Engineer: Let's begin with the surface. The target is the bacterial nucleoid-associated protein GTN53_24590, from a family of small DNA-binding proteins. What does the nanobody cover?

Analyst: Mostly one face of a helix. It mixes acidic side chains with greasy ones and small alanines, and a glycine-rich loop, a short strand and another loop lie alongside. So the surface offers negative charge, exposed backbone and shallow hydrophobic patches. Every pose and every outcome we discuss comes from a structure prediction model; no assay has measured any of it.

Engineer: These are the sequences, numbered sequentially along each chain rather than by an antibody scheme.

Target: MAKMPNMNQIMKMAQDMSRKMEEQMDAIEVEGNAGGGMVKVTMNGHKNVLGVEISKEVVDPEDIEMLQDLVTAAVNDALAKVDEQMKDSVGLPGGLPGMPDGFPFPGM

Starting nanobody, the first parent: QVQLVESGGGLVQVGGSLRLSCVVSGSVSDLRAVGWYRQAPGKRREMVADIFGKGKTFYAGSVKGRFTISRDNAKKTSYLQMNNVKPEDTGVYYCRLVYGPDYWGQGTQVTVSS

Here is the predicted structure of the unmutated complex.
């Protein structure tokens, strides 16, 4: 027996979808790299930095700008990878639970 | 208002050489941190070479010993010298300033033929 959703059901469906989206974002985990791996940044789908690994080879008190450049590059590499994986994970049409697959797209 | 323009791509025979250039224009006072990346069809963009800090260079293992990155701050230009090219070097080559995800050039195609 199919029922039309009321306002409370619509709000709960929106909350459940928001929660599922946040869980998918938490599950995404990427590694940004710079200097051929001399600095590595681990990041999740919320763009939270989960960790930084720095090789001793690039810790030079006489060239702190190099370390700054490496960290900046690794963070930005991680950010780009999150965006790319978010596009892959949430870009699919018609994936809502209980919704018929094949909902038509624009091209109408 | 920063633009990066790559040039120097083209067709090159296996074992040959090419020199790519990346000219940076706009509000850039120092060309300190520059990277070169490449993308083959169907693959993700990958790091090729970086030059950071006071001139420290880093290379992907697949190109080490064959490619050389350099920069000329007076011309706001980075160069990638590609020697002894192999078929797997085929792809679109991009230069990048590391200061933001949006500081990329449009790319230059390199095609290695046998």
């Amino acid at each position: 027996m199919a029922k039309m959703p009321n306002m409370n059901q619509i709000m709960k469906m929106a909350q459940d979808m928001s929660r599922k989206m946040e869980e998918q974002m938490d599950a995404i985990e990427v590694e940004g790299n710079a200097g051929g791996g001399m600095v590595k940044v681990t990041m999740n789908g919320h763009k939270n930095v989960l960790g930084v690994e720095i090789s001793k080879e690039v810790v030079d008190p006489e060239d702190i700008e190099m370390l700054q450049d490496l960290v900046t590059a690794a963070v930005n590499d991680a950010l780009a990878k999150v965006d790319e994986q978010m596009k892959d994970s949430v870009g699919l049409p018609g994936g809502l639970p209980g919704m018929p697959d094949g909902f038509p797209f624009p091209g109408m | 208002q920063v633009q990066l323009v790559e040039s120097g791509g083209g067709l090159v025979q296996v074992g040959g050489s090419l020199r790519l250039s990346c000219v940076v224009s706009g509000s850039v006072s120092d060309l300190r941190a520059v990277g070169w990346y490449r993308q083959a069809p169907g693959k993700r963009r990958e790091m090729v070479a970086d030059i950071f800090g006071k001139g420290k260079t880093f290379y992907a293992g697949s190109v080490k010993g064959r490619f050389t990155i350099s920069r000329d701050n007076a011309k706001k230009t980075s160069y990638l010298q590609m020697n002894n090219v192999k078929p797997e070097d085929t792809g679109v080559y991009y230069c990048r300033l590391v200061y933001g995800p949006d500081y990329w050039g449009q790319g230059t195609q390199v095609t290695v033929s046998s």

Engineer: How does that parent sit on the target?

Analyst: In the model, binder Arg32 in CDR1 forms salt bridges with target Glu65 and Asp69. In CDR2, Phe52 and Phe58 cover greasy residues including Leu70, while Lys54 lies by Glu62 and Asp63. In CDR3, Val98 rests against Ala73.

Engineer: The first mutant is Gly53 to Phe, in CDR2. What does the model say?

Analyst: The modelled interaction gets weaker, so the parent stays. Gly53 has no side chain, and its backbone hydrogen-bonds to target Asp69. With Phe53 the model finds no placement it trusts. A large aromatic ring is probably too bulky for this spot.

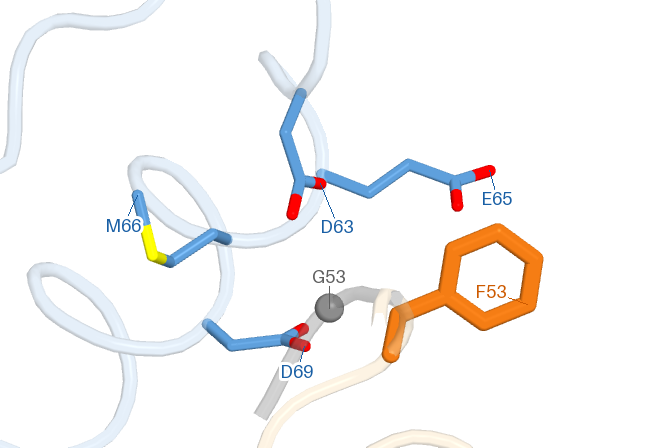
Gly53 to Phe, laid onto the earlier design's pose near target Asp63, Glu65, Met66 and Asp69; the old side chain is gray, the new one orange and the target's residues blue. Each close-up shows one of several predicted models, with close polar atoms joined by dashes; some don't hold up in repeat predictions, and the text doesn't count them.

Engineer: Next is Pro101 to Gln, in CDR3.

Analyst: That is predicted to be harmless, with no real change, and the parent is kept. Pro101 only grazes target Asn76, and so does Gln101. The pose does shift: Arg32 and Ala33 no longer pack against Asp69, and Asp50 loses its hydrogen bond to the backbone of Gly35. The contacts don't explain why those losses cost nothing.

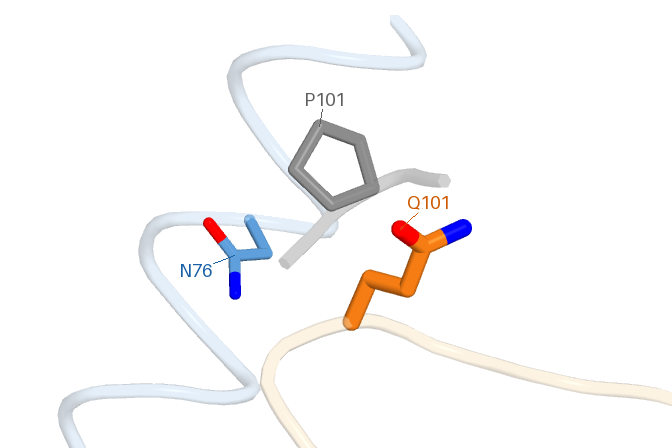
Pro101 to Gln, beside target Asn76.

Engineer: And Lys54 to Arg, in CDR2?

Analyst: The calculation neither favors nor disfavors it, so Lys54 remains in the parent. Arg54 repeats everything Lys54 does: a side-chain hydrogen bond to the backbone of Glu62, a backbone hydrogen bond to Asp63, and packing against Asp63. Only Gly53's hydrogen bond to Asp69 disappears. Both side chains are long and positively charged, which likely suits this acidic edge equally well.

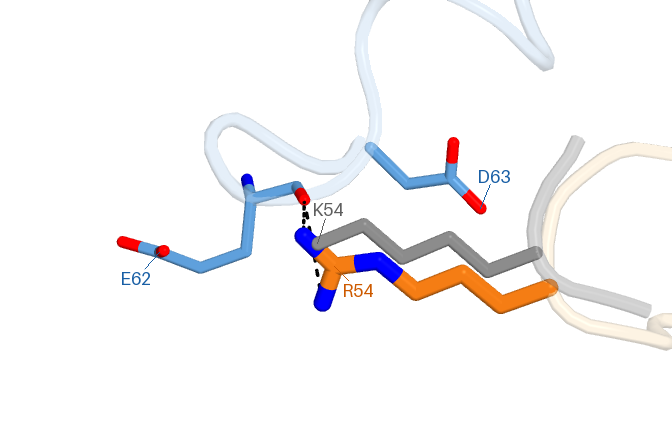
Lys54 to Arg, beside target Glu62 and Asp63.

Engineer: Now a CDR3 mutant, Val98 to Ala.

Analyst: Harmless again by prediction, at about the parent's level, and it is not carried forward. Val98 packs against target Ala73 and its backbone hydrogen-bonds to Asn76. Ala98 keeps the packing but loses the hydrogen bond. Alanine is still nonpolar, which may be enough against another alanine.

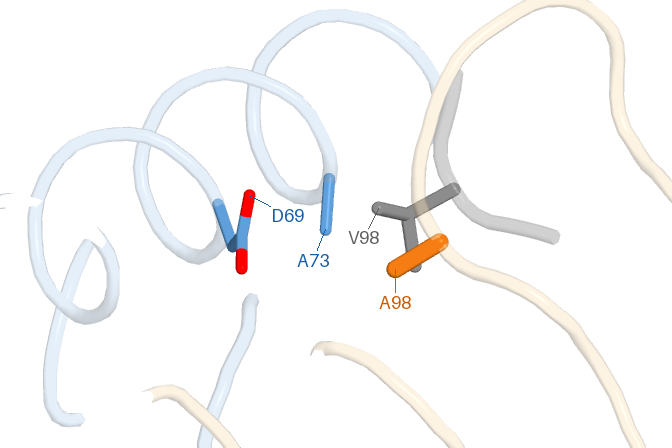
Val98 to Ala, near target Asp69 and Ala73.

Engineer: The next mutant has three mutations: Arg32 to Trp in CDR1, and Arg96 to Leu and Val98 to Phe in CDR3.

Analyst: Together they are disfavored by the calculation, and the parent stands. Arg32 had packed against Glu65 and Asp69 and bridged both, Arg96 had lightly touched Ala73, Asn76 and Asp77, and Val98 had covered Ala73. The mutant has no pose the model trusts. Removing two positive charges from an acidic surface may contribute, but the share of each mutation is unknown.

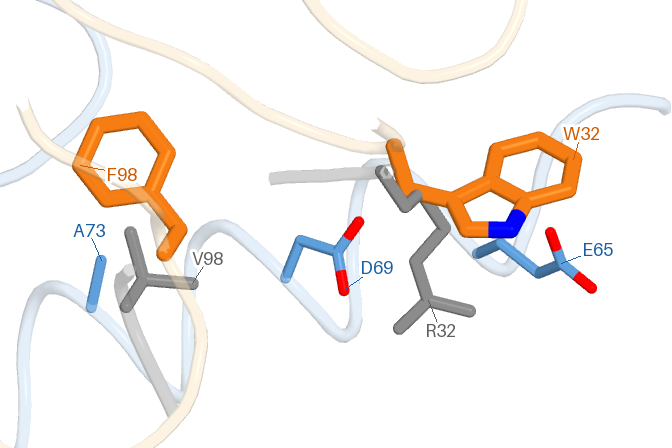
Arg32 to Trp and Val98 to Phe, near target Glu65, Asp69 and Ala73.

Engineer: Another triple: Arg32 to Asp, with Asp50 to Ser and Lys56 to Phe in CDR2.

Analyst: The modelled interaction weakens, and none of the three is kept. The parent has Arg32 on its two acids, Asp50 hydrogen-bonding through its side chain to the backbone of Gly35, and Lys56 against Met66. In the mutant none of these is placed reliably. Asp32 would put a negative charge where the target is already negative, so repulsion is a plausible factor, though not an isolated one.

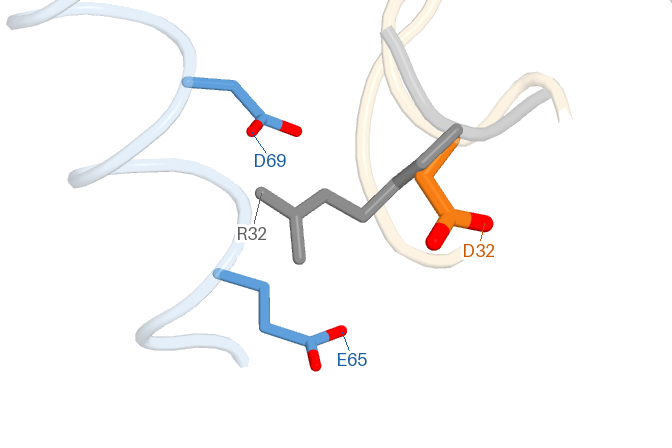
Arg32 to Asp, laid onto the earlier design's pose near target Glu65 and Asp69.

Engineer: What about Arg32 to Lys combined with Tyr99 to Gln and Gly100 to Tyr, the last two in CDR3?

Analyst: The prediction is roughly level with the parent, which stays as it is. Lys32 loses Arg32's packing and salt bridges. Tyr99 had brushed Asp69 and Asn76, and Gly100 had brushed Asn76; their replacements hold no lasting contact. Pro101 now packs against Asn76. That one gain is not an obvious match for what is lost, so the contacts leave the result unexplained.

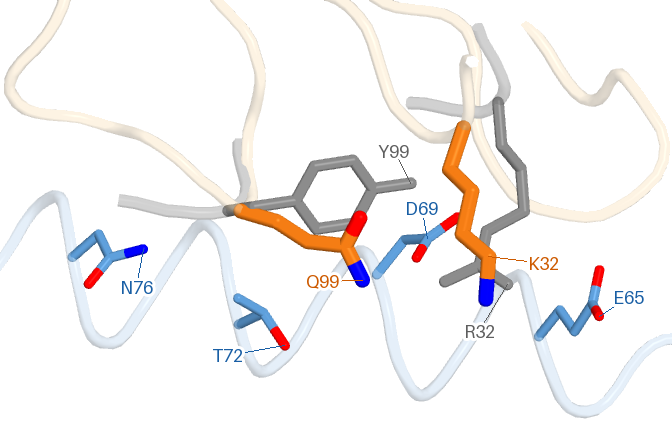
Arg32 to Lys and Tyr99 to Gln, near target Glu65, Asp69, Thr72 and Asn76.

Engineer: Back to a single mutation, Val98 to Leu.

Analyst: This one is predicted to be helpful, and Leu98 goes into the parent. The contacts don't show why. Val98's packing on Ala73 and backbone hydrogen bond to Asn76 give way to light touches on Thr72, Ala73 and Asn76, and Gly53 loses its hydrogen bond to Asp69. Leucine does bring a larger greasy side chain to a partly nonpolar patch, which may matter.

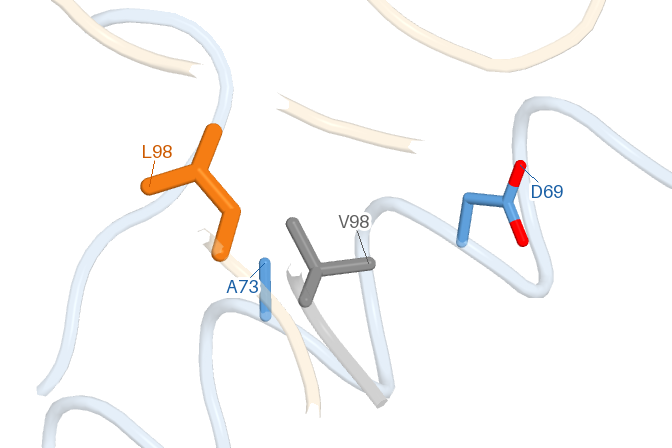
Val98 to Leu, near target Asp69 and Ala73.

Engineer: With Leu98 in place, the neighboring Tyr99 is changed to Ala.

Analyst: The modelled interaction gets stronger, so the parent now carries Leu98 and Ala99. Tyr99 had merely skimmed Asn76. Ala99 packs against Asp69, and Leu98 now settles firmly against Ala73. Swapping a bulky side chain for a small one may let this part of CDR3 sit better.

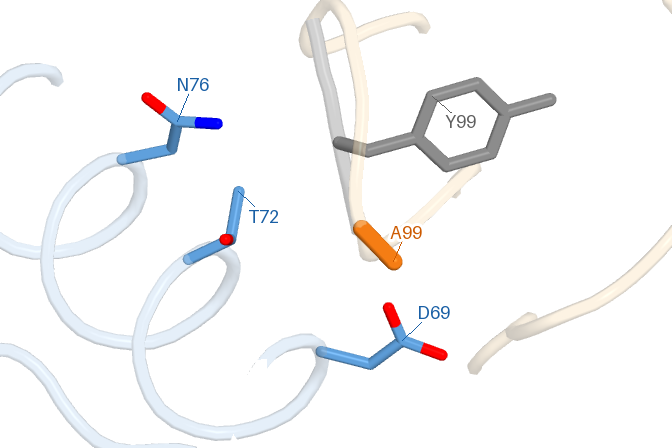
Tyr99 to Ala, near target Asp69, Thr72 and Asn76.

Engineer: On that parent, Arg32 to Tyr alone.

Analyst: The calculation disfavors it by a wide margin, and Arg32 is retained. Arg32 packs against Glu65 and forms salt bridges with Glu65 and Asp69; Tyr32 holds on to nothing. Ala99 picks up Thr72, while Phe52 lets go of Ala73. Tyrosine is uncharged here and cannot replace the salt bridges, which probably accounts for much of the loss.

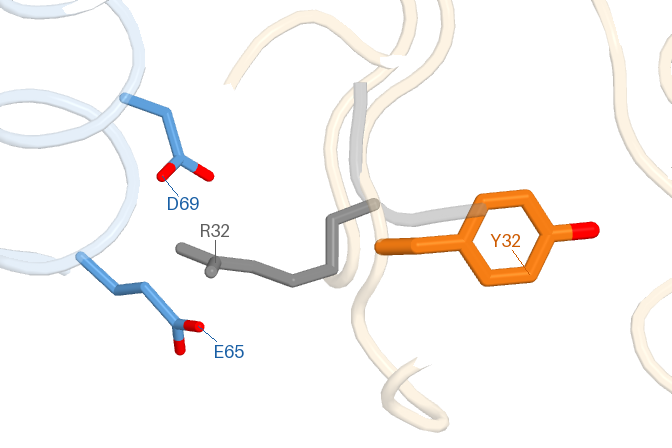
Arg32 to Tyr, beside target Glu65 and Asp69.

Engineer: A triple mutant now: Asp50 to Ile and Phe58 to His in CDR2, plus Leu98 to Tyr in CDR3.

Analyst: Predicted to be very harmful, so the parent is unchanged. Asp50 holds the backbone of Gly35, binder Phe58 covers Gly35, Met38, Val58 and Leu70 of the target, and Leu98 sits on Ala73. The mutant yields no dependable pose. Isoleucine's side chain cannot hydrogen-bond, and histidine is more polar than phenylalanine; either could hurt, but the mutations were not separated.

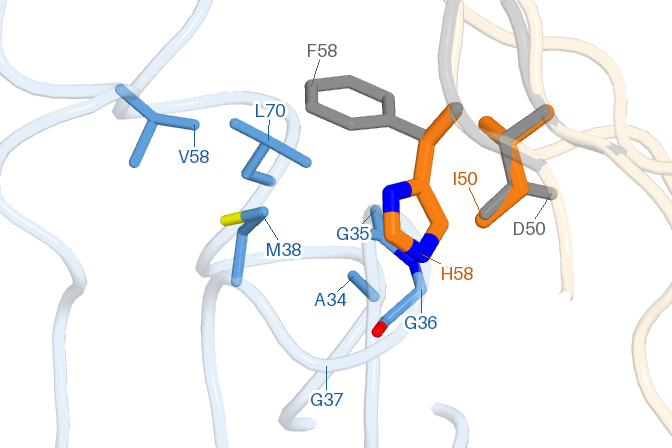
Asp50 to Ile and Phe58 to His, laid onto the earlier design's pose near target Gly35, Met38, Val58 and Leu70.

Engineer: Then Phe58 to Pro, with Gly100 to His and Asp102 to Glu in CDR3.

Analyst: The modelled interaction becomes much weaker, and all three are dropped. In the parent, Phe58 covers its greasy patch, Gly100's backbone hydrogen-bonds to Asn76, and Asp102 lightly touches Asn76 and Ala80. None of the replacements is confidently placed. Proline offers less greasy surface than phenylalanine, a possible cause, though the blame can't be divided.

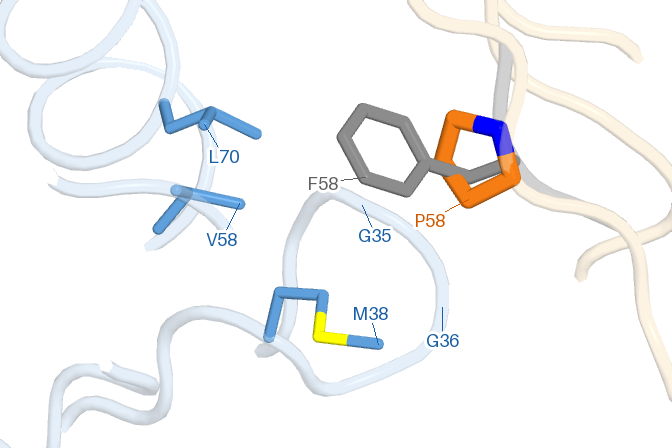
Phe58 to Pro, laid onto the earlier design's pose near target Gly35, Met38, Val58 and Leu70.

Engineer: Consider Phe52 to Thr and Gly53 to Trp in CDR2, together with Ala99 to Arg in CDR3.

Analyst: Strongly disfavored by the calculation; the parent holds. Phe52 packs against Asp69, Leu70 and Ala73, Gly53 just touches Met66, and Ala99 lies on Asp69. The model can't place the mutant with confidence. Threonine is smaller and more polar than phenylalanine, and tryptophan is far larger than glycine, so poorer packing is a reasonable inference for the group as a whole.

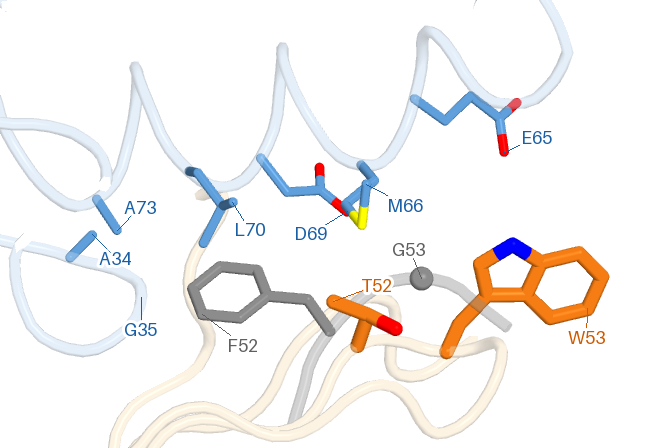
Phe52 to Thr and Gly53 to Trp, near target Met66, Asp69, Leu70 and Ala73.

Engineer: The next three are Arg32 to Ile, Asp50 to Gly and Phe52 to Ala.

Analyst: A large predicted loss, and the parent remains. Here Arg32's salt bridges to Glu65 and Asp69, Asp50's hydrogen bond to the backbone of Gly35, and Phe52's packing on Asp69, Leu70 and Ala73 are all put at risk together, and no trustworthy pose results. The replacements supply neither the charge nor the aromatic bulk, which fits the outcome without ranking the three.

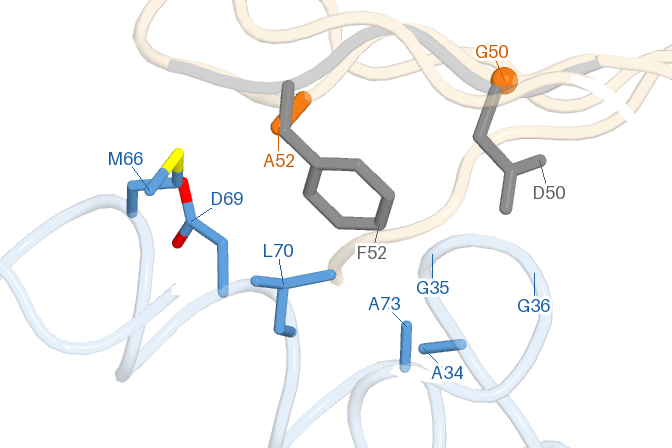
Asp50 to Gly and Phe52 to Ala, laid onto the earlier design's pose near target Gly35, Met66, Asp69, Leu70 and Ala73.

Engineer: Ser29 to Phe, in CDR1, is a single mutation.

Analyst: It is predicted to be harmful, so Ser29 stays. Neither Ser29 nor Phe29 keeps any contact with the target; the changes are elsewhere. Ala33 gains Asp69, Met47 gains Gly35, and Lys54 gains a hydrogen bond to the backbone of Glu62. Phe52 loses Ala73, Arg96 loses a salt bridge with Asp77, and Ala99 loses Asp69. This mixed exchange gives no clear reason for the decline.

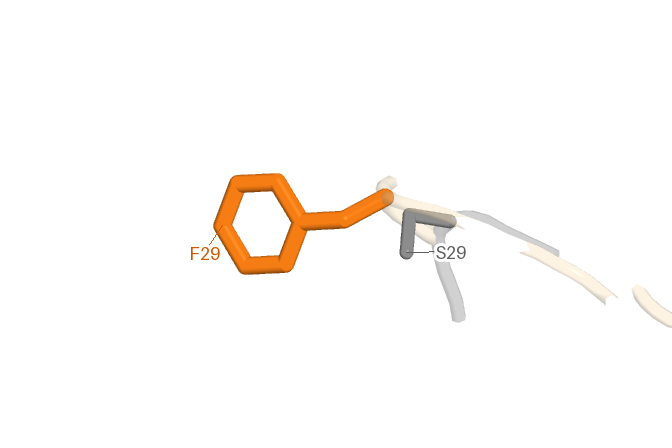
Ser29 to Phe, with no target residue close enough to be drawn.

Engineer: Thr57 to Ile, in CDR2?

Analyst: The modelled interaction gets weaker here too, and the parent keeps Thr57. This position has no steady contact before or after. Lys54 gains both its hydrogen bonds, to Glu62 and Asp63, and packing on Asp63. Against that, Met47 leaves Gly36, Asp50 leaves the backbone of Gly35, and Arg96 loses its salt bridge with Asp77. Again, the contacts alone don't settle why.

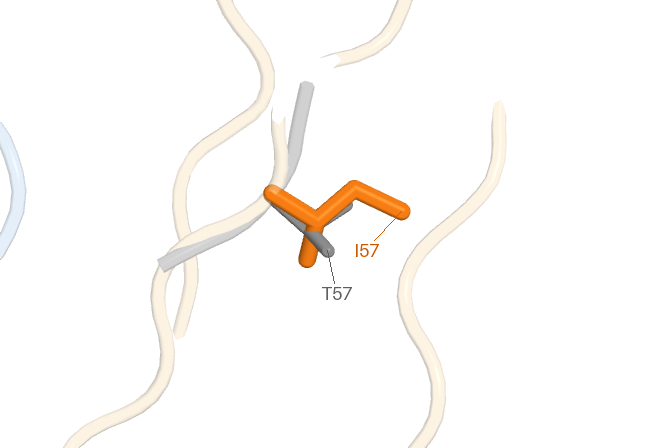
Thr57 to Ile, with no target residue close enough to be drawn.

Engineer: Now Asp30 to Ser in CDR1, Phe58 to Leu in CDR2 and Asp102 to Met in CDR3, made together.

Analyst: The calculation favors this mutant, and all three mutations join Leu98 and Ala99 in the parent. Position 30 touches nothing before or after. Leu58 contacts the same four target residues as Phe58, only more lightly, while Met102 packs against Asn76 where Asp102 had just touched it. Ala33, Met47 and Lys54 gain contacts with Asp69, Gly35 and Glu62; Asp50 loses Gly35, and Phe52 loses Asp69 and Ala73. Removing two negative charges from a binder facing an acidic surface may help, but no mutant isolates the effect.

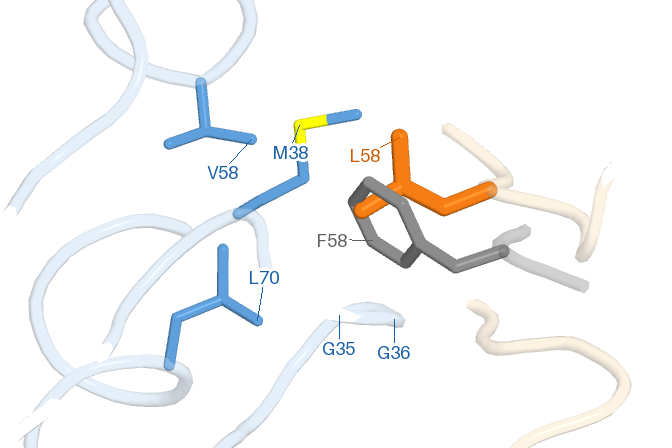
Phe58 to Leu, near target Gly35, Met38, Val58 and Leu70.

Engineer: On this parent, Arg32 to Lys, this time alone. The charge is the same, after all.

Analyst: Even so, it is predicted to be very harmful, and Arg32 stays. Lys32 keeps the salt bridge with Glu65 but loses the one with Asp69 and the packing on Glu65. Arg96 also comes off Ala73, and Gly100 loses its hydrogen bond to Asn76, while Leu58 gains Leu70 and Leu98 gains Asp69. Arginine's larger charged group may serve two acids better than lysine's. The same swap was neutral inside an earlier triple mutant, so its cost seems to depend on the parent.

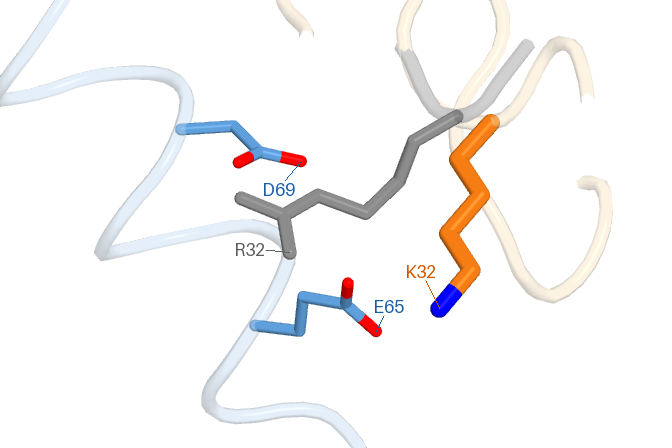
Arg32 to Lys, beside target Glu65 and Asp69.

Engineer: And Arg32 to His with Arg96 to Trp and Met102 to Leu?

Analyst: Heavily disfavored, with nothing carried forward. His32 does hydrogen-bond to Asp69 and pack on it, but the contact with Glu65 is gone. Trp96 loses Arg96's hold on Ala73, and Leu102 only skims Ala73, Asn76 and Asp77 where Met102 packed on Asn76. The pose shifts, with Phe52 and Leu98 gaining Asp69 and Ala33 losing it. Giving up two arginines near acidic residues is a likely contributor, though not a proven one.

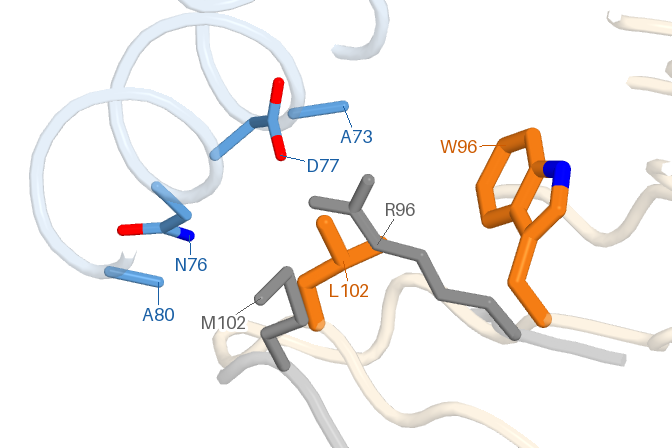
Arg96 to Trp and Met102 to Leu, near target Ala73, Asn76, Asp77 and Ala80.

Engineer: So which design comes out on top?

Analyst: The parent with Ser30, Leu58, Leu98, Ala99 and Met102. It is predicted to be far better than the start, with a confidently modelled interface.

Best design: QVQLVESGGGLVQVGGSLRLSCVVSGSVSSLRAVGWYRQAPGKRREMVADIFGKGKTLYAGSVKGRFTISRDNAKKTSYLQMNNVKPEDTGVYYCRLLAGPMYWGQGTQVTVSS

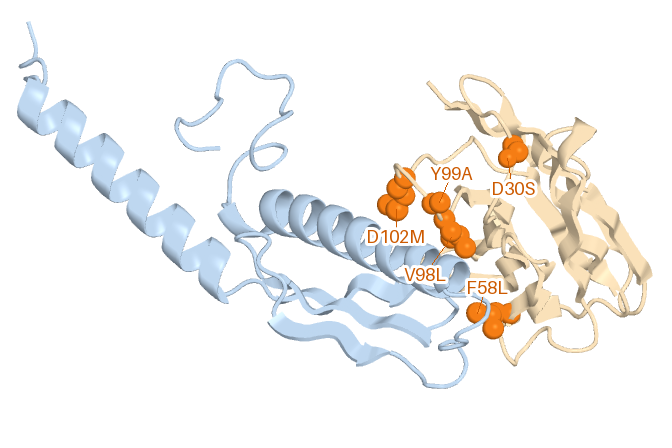
The whole final complex, target pale blue and binder pale orange, with the side chains that differ from the start as orange spheres.

Engineer: What does this target want from a binder, then?

Analyst: The predictions favor arginine at position 32 above all, facing Glu65 and Asp69. Two single mutations there cost a great deal, and only one combination with lysine, on the first parent, was neutral. Position 54 wants a long positive side chain, lysine or arginine, by Glu62 and Asp63. Arg96 is worth keeping near Ala73, though it was only ever changed alongside other residues.

Against the helix's small, greasy patch, leucine suits position 98 and alanine suits 99; alanine was also tolerated at 98. Phe52 is best kept, and position 58 accepts phenylalanine or leucine, while histidine and proline there appear only in failing groups. Met102 belongs to a favored group, so its own share is unknown.

As for what to avoid, the predictions warn against a bulky aromatic at position 53, and against acidic residues facing the acidic helix, the latter on evidence from combinations only. They also advise leaving Ser29 and Thr57 alone: neither touches the target, yet changing either to a bulkier, greasier residue is predicted to weaken the interaction.